The target is a bacterial protein annotated as an ATP-dependent endonuclease of the OLD family, shown here as what may be a single domain. The site spans a run of strands, a neighboring helix and nearby loops, and the binder is a helical miniprotein of 87 residues.

Target sequence: MYISKVSLINYKNFANAKFLFNKGINTIIGENGAGKTNVFQAIRLLLEDTSLHYSYKLTENDFNRVLEDDSWKGHWIIISLEFNELTNEEAIQSLFIHGAGIAEDDYVDKASYNLFFRPKADIRQRLSELVEGDTVGLNNILDEITINDNYETFFYRKKYCRF

Starting binder: DDDPEFAKPFEGMGAYQLLKMAMKYNKMLNSPNFQEQIKGASKSYFRQIRRVKRRLKKVKKRYKRTGKLSHKESLRLAMRALQLLLA

Backbone model:
Amino acid sequence: MYISKVSLINYKNFANAKFLFNKGINTIIGENGAGKTNVFQAIRLLLEDTSLHYSYKLTENDFNRVLEDDSWKGHWIIISLEFNELTNEEAIQSLFIHGAGIAEDDYVDKASYNLFFRPKADIRQRLSELVEGDTVGLNNILDEITINDNYETFFYRKKYCRF
Amino acid sequence: DDDPEFAKPFEGMGAYQLLKMAMKYNKMLNSPNFQEQIKGASKSYFRQIRRVKRRLKKVKKRYKRTGKLSHKESLRLAMRALQLLLA
Repeated sequence: MYISKVSLINYKNFANAKFLFNKGINTIIGENGAGKTNVFQAIRLLLEDTSLHYSYKLTENDFNRVLEDDSWKGHWIIISLEFNELTNEEAIQSLFIHGAGIAEDDYVDKASYNLFFRPKADIRQRLSELVEGDTVGLNNILDEITINDNYETFFYRKKYCRF
Repeated sequence: DDDPEFAKPFEGMGAYQLLKMAMKYNKMLNSPNFQEQIKGASKSYFRQIRRVKRRLKKVKKRYKRTGKLSHKESLRLAMRALQLLLA
């Protein structure tokens, strides 16, 4: 089992980036030291969260800084890890199989583990009630947003069955 | 099958909000930096990106003309564009 892909949206120095890995030794080309560190930190964030629950929490400082008006509010951070060549071990298979109504024929040999850092459901619902062009209503909702009260981390696992 | 589960990140979002997300993701898919990163990808992958761009243009044009926006169609566009970004 190895990480074959890391995808980053709005995270640290990455507006939108994809990193492909091979089995064995990998080199991240074209990134400086801080960029390489941020990729590894994203990987650790997902892996540690599955293990410890309390290790690292995303903050407003984790958003990409390309935004001209310092407006992280309402934006999503998305981190996606793809795992390839999953083993047949029951413990490994159980990490990526959710038994709720999914009738799995066999093993999962490729899967993704995804983190969505986004506004909570109540904020998303209020935003959805705005009509186009209601910039005052939009800004009022966005101005209320704090990470501690109004943002959530949502994990999503997707399997890829090939039979 | 992959449709219902991948819709979960988008729960509670209205059609207009979903259209805006689809537009954002489509812009990322067609950005010069992303296109350079994926230039070795399959012809099928690029065809799917172009299909999203075309469908999004049609939905935007219809919305401007009629004021009507389908939640189902906006959700599908947002989901498909994000799936392509993460693929």

All structures, and the effect of every mutation, are computed rather than measured.

At the outset, the binder's first helix lies against target F116, F154 and Y156, and the following loop meets target W76 and R124. Its second helix also reaches W76, while its third helix and C-terminal end gather around target K18.

The first design, Y63H/A78V, is predicted to bind better than the start. In binder helix 4, Y63 rests against target E132; histidine keeps that contact and adds a hydrogen bond, a natural pairing with a carboxylate. Position 78, in helix 5, has no lasting target contact as either residue. The new bond may explain the gain, though neither mutation is tested alone. Both pass into the running best.

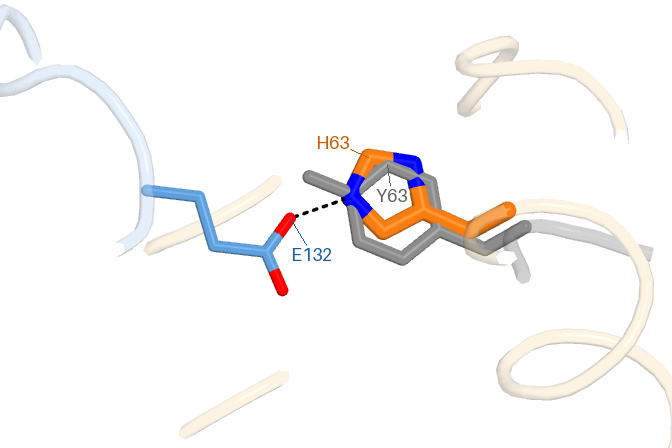
Y63H beside target E132, with the old side chain gray, the new one orange and the target's residues blue. Dashes in these pictures mark polar contacts in a single prediction; a bond that most other predictions lack is treated as absent in the text.

M21L/Y25H versus the running best gives a large predicted advantage to the running best. Both positions lie in binder helix 2, where M21 leans on target W76 and Y25 grazes W76 and I78. The variant cannot be placed reliably on the target. A branched leucine or a more polar histidine may suit this hydrophobic patch poorly.

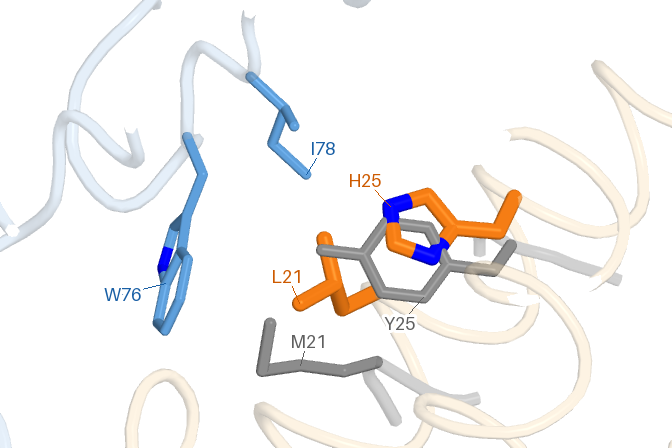
M21L/Y25H with target W76 and I78.

According to the prediction, P9E/G14N binds far worse than the running best. P9, in binder helix 1, sits against target F116 and F154 and makes a backbone hydrogen bond to R118, while the loop's G14 brushes target S128. No dependable pose emerges. Pressing a charge against aromatic rings is a plausible cost, but the lost glycine could also matter.

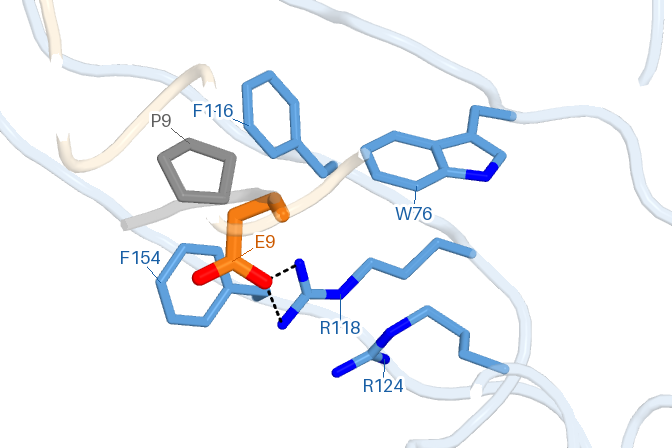
P9E among target W76, F116, R118, R124 and F154.

With G12P, the result is much weaker predicted binding. The glycine, in the loop after binder helix 1, only skims target Q125 and S128, and the variant has no trustworthy placement. Such light contacts do not explain the loss; proline may restrict the backbone in a way this particular sequence cannot accommodate.

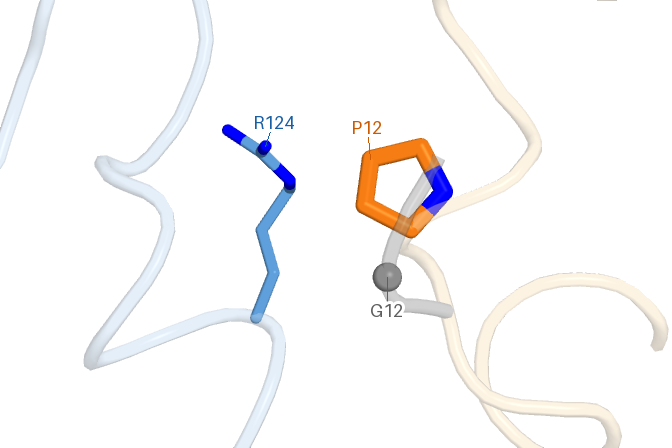
G12P near target R124.

Between Y16F/Q37L and the running best, predicted binding strongly favors the running best. In binder helix 2, phenylalanine lies against target E132 as tyrosine does. In helix 3, Q37 hydrogen-bonds to the backbone of target N16 and K18, whereas leucine merely rests on A17 and K18. Binder L85 gains a backbone hydrogen bond to target K18, and binder M28 loses touch with target N16. Losing the glutamine's bonds is a likely, though unproven, cause.

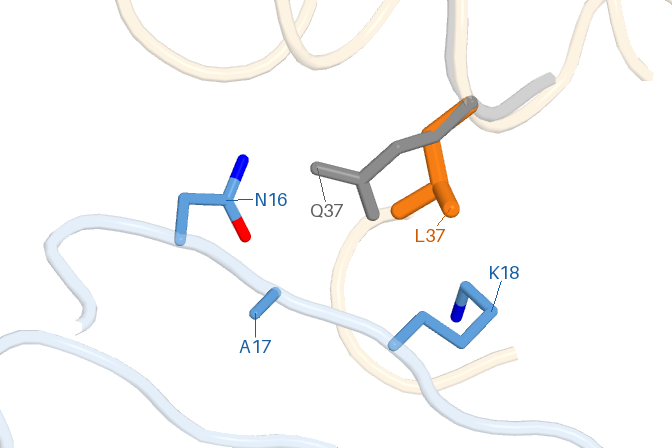
Q37L alongside target N16, A17 and K18.

By the prediction, A87Q binds about as well as the running best. The binder's last residue hydrogen-bonds to target K5 and K18 through its backbone in both versions, which probably explains why the side chain matters little. Alanine stays.

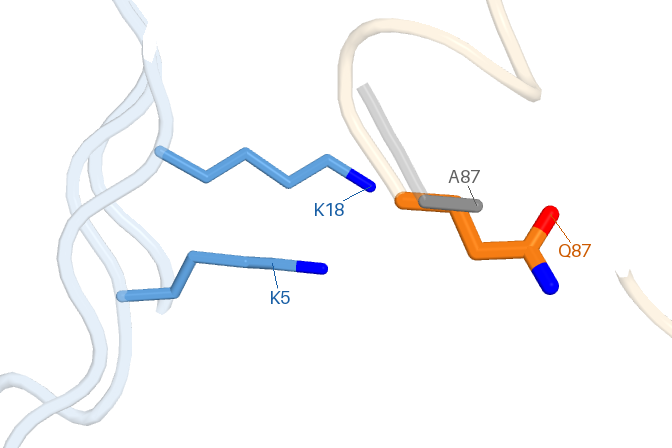
A87Q with target K5 and K18.

For Y16N/F46K, the upshot is essentially unchanged predicted binding. The shorter asparagine gives up the contact with target E132 and only grazes S128 and L130. Position 46, in binder helix 4, makes no steady contact before or after. The ring at binder position 16 thus appears dispensable, at least in this pairing, and neither mutation is kept.

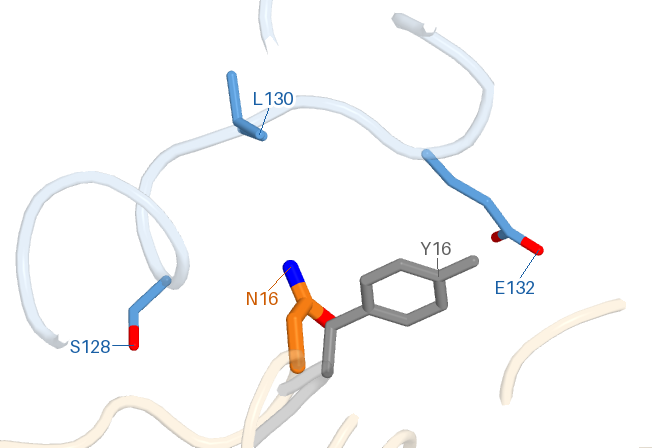
Y16N near target S128, L130 and E132.

G12L versus the running best gives the predicted advantage to the variant. Where glycine hardly reaches the target's helix, leucine settles against its A121, whose small nonpolar side chain suits a hydrocarbon partner. Binder helix 1 adjusts too: K8 gains contact with target F154 and P9 with target W76, while F6 loses its backbone hydrogen bond to target Y156. The added packing seems to outweigh that loss, and G12L is carried forward.

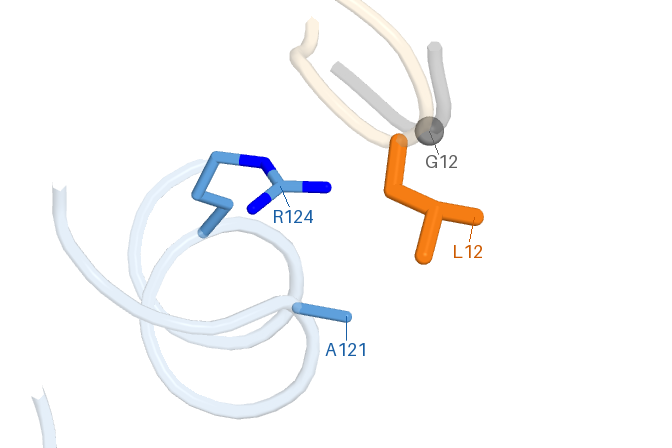
G12L with target A121 and R124.

According to the prediction, F10R/Q17T binds far worse than the running best. F10, in binder helix 1, lies against target W76. Q17, in helix 2, hydrogen-bonds to the backbone of target R124 and S128 and contacts L127 and S128. The variant docks differently, with arginine finding no steady partner and threonine touching target M1. Losing the aromatic contact, the long amide or both may undo the original arrangement.

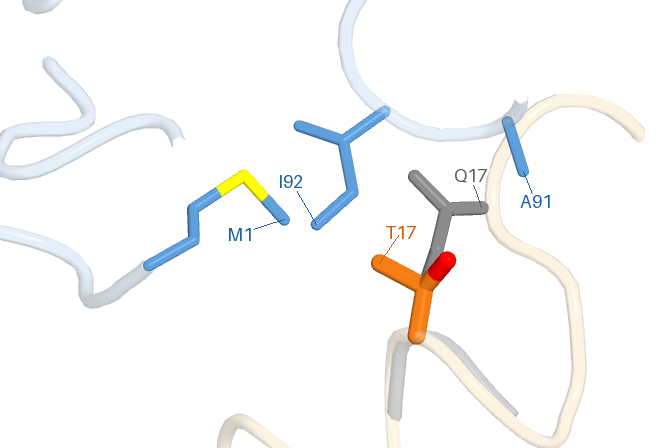
Q17T with target M1, A91 and I92, the old binder laid onto the new pose.

With L12I/G14Q, predicted binding falls sharply. In the running best's loop, L12 meets target A121 and G14 skims target S128; the variant gives no reliable pose to compare. Isoleucine branches close to the backbone and glutamine lacks glycine's freedom, so either might strain the loop. Both designs that replace G14 fare badly, but each carries another mutation.

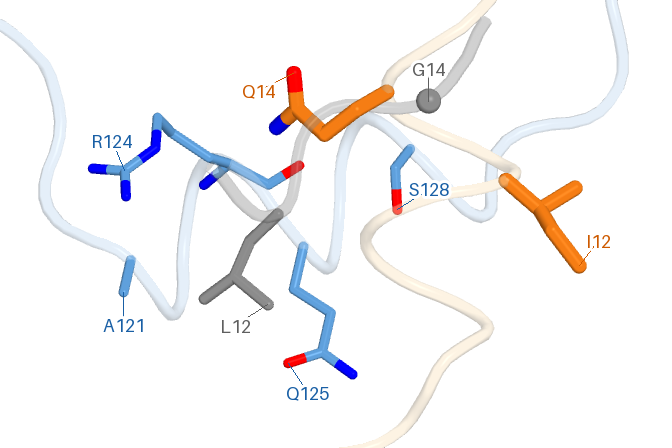
L12I/G14Q laid onto the earlier design's pose, with target A121, R124, Q125 and S128.

Set against the running best, P9V/L12P has the advantage in predicted binding. V9 keeps proline's contacts with target W76, F116 and F154 and the backbone bond to R118, and also reaches Y156. Binder P12 touches target Q125 as well as A121, though binder K8 leaves target F154. Both mutations are kept. This design differs from the earlier G12P variant only by valine at position 9, so the value of proline at 12 depends on that neighbor. Two prolines so close together may constrain the backbone too much.

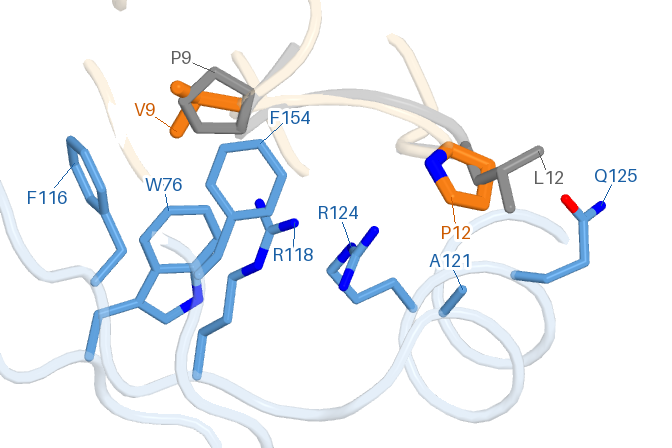
P9V/L12P with target W76, F116, R118, A121, R124, Q125 and F154.

The prediction has V9Q/F34Y binding worse than the running best. Glutamine retains target F116, F154 and the R118 bond, but loses W76 and Y156. In binder helix 3, tyrosine stays against target N16 and trades packing with K18 for a hydrogen bond. Binder Q37 gains target A17, while binder L82 and L86 lose target F116 and S80, respectively. Thinner coverage of the aromatic patch is a reasonable explanation, though the mutations are not separated.

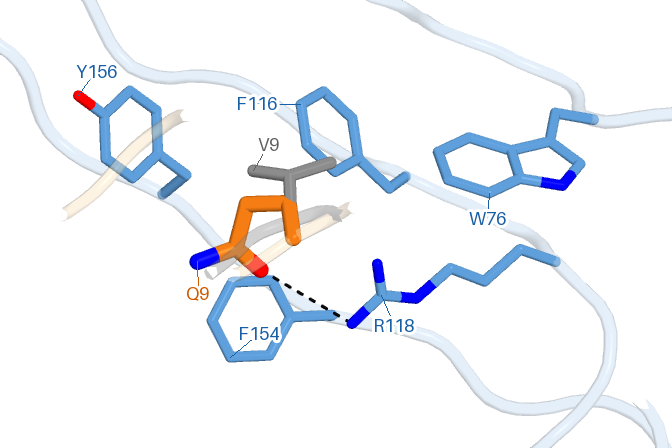
V9Q among target W76, F116, R118, F154 and Y156.

For F10Y, the outcome is far weaker predicted binding. Phenylalanine lies against target W76, and adding a single hydroxyl leaves no credible pose. The position may lack the room or the hydrogen-bond partner that this group needs.

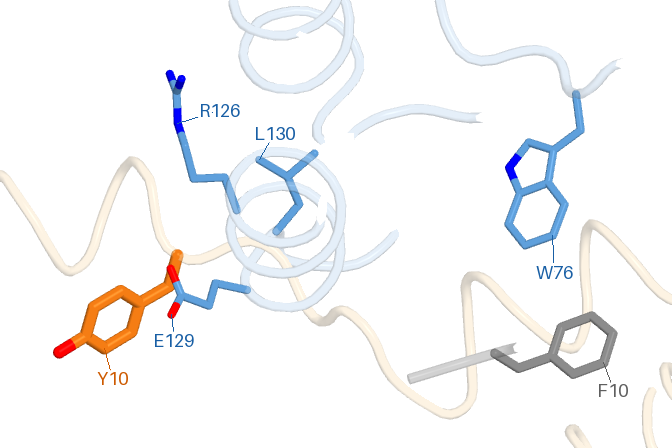
F10Y laid onto the earlier design's pose, with target W76, R126, E129 and L130.

F10T/M13W versus the running best leaves the running best far ahead in predicted binding. Binder F10 and the loop's M13 both contact target W76, and M13 also meets target R124. The variant cannot be docked with confidence. Shrinking one side chain while enlarging the other probably spoils the fit around the target's tryptophan.

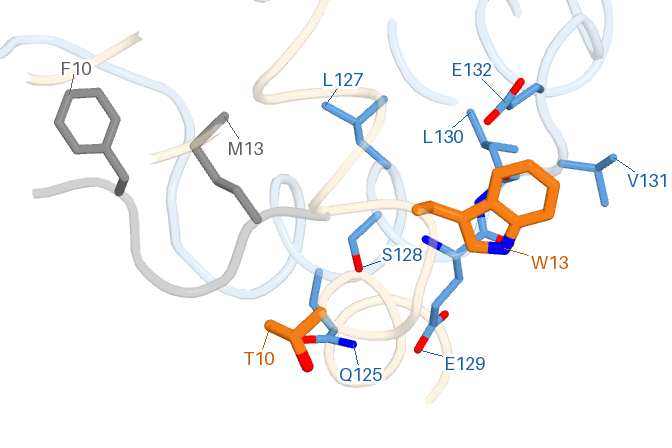
F10T/M13W laid onto the earlier design's pose, with target Q125 and L127 through E132.

According to the prediction, F6R/P12R binds far worse than the running best. F6, in binder helix 1, rests on target Y156, and binder P12 on target A121 and Q125. No reliable pose results. Two long cations replace nonpolar contacts and might also be repelled by target R118 and R124.

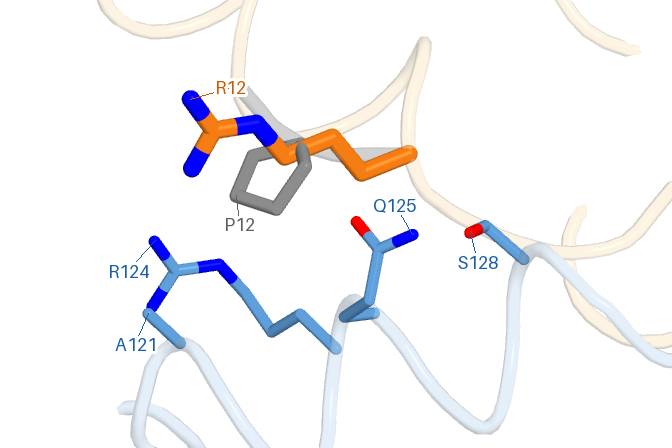
P12R near target A121, R124, Q125 and S128.

The best design overall carries P9V/G12P/Y63H/A78V relative to the start. It is predicted to bind far better than the starting binder, with a confidently modelled interface.

Final binder: DDDPEFAKVFEPMGAYQLLKMAMKYNKMLNSPNFQEQIKGASKSYFRQIRRVKRRLKKVKKRHKRTGKLSHKESLRLVMRALQLLLA

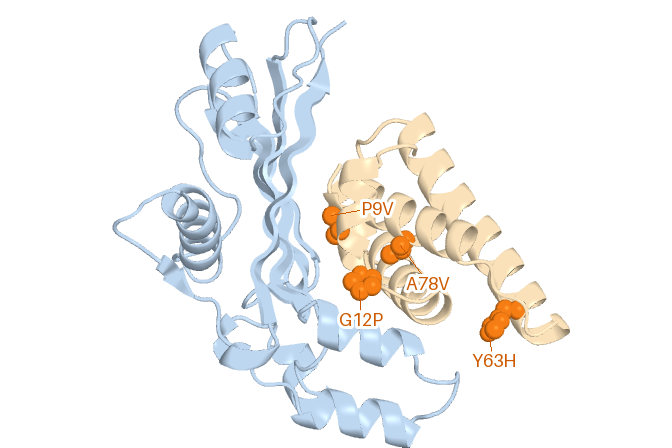
The final complex, with the target pale blue, the binder pale orange and the side chains that differ from the start as orange spheres.

The predictions favor closely fitted nonpolar side chains over target W76, F116, F154 and Y156, supplied by binder F6, V9, F10, M13, M21 and L82. Near target A121, they favor leucine at binder position 12, or proline when position 9 is valine. Polar contacts surround this core: binder Q17 and Q37 bond to the target's backbone, H63 bonds to target E132, and the C-terminal backbone engages target K5 and K18. Binder positions 16, 46 and 87 appear tolerant of the substitutions in the tied designs. The clearest things to avoid are tyrosine at 10 and prolines at both 9 and 12. Paired mutations also argue, less directly, for keeping G14 and both glutamines, and against charged or polar side chains at 6, 9, 10 and 12.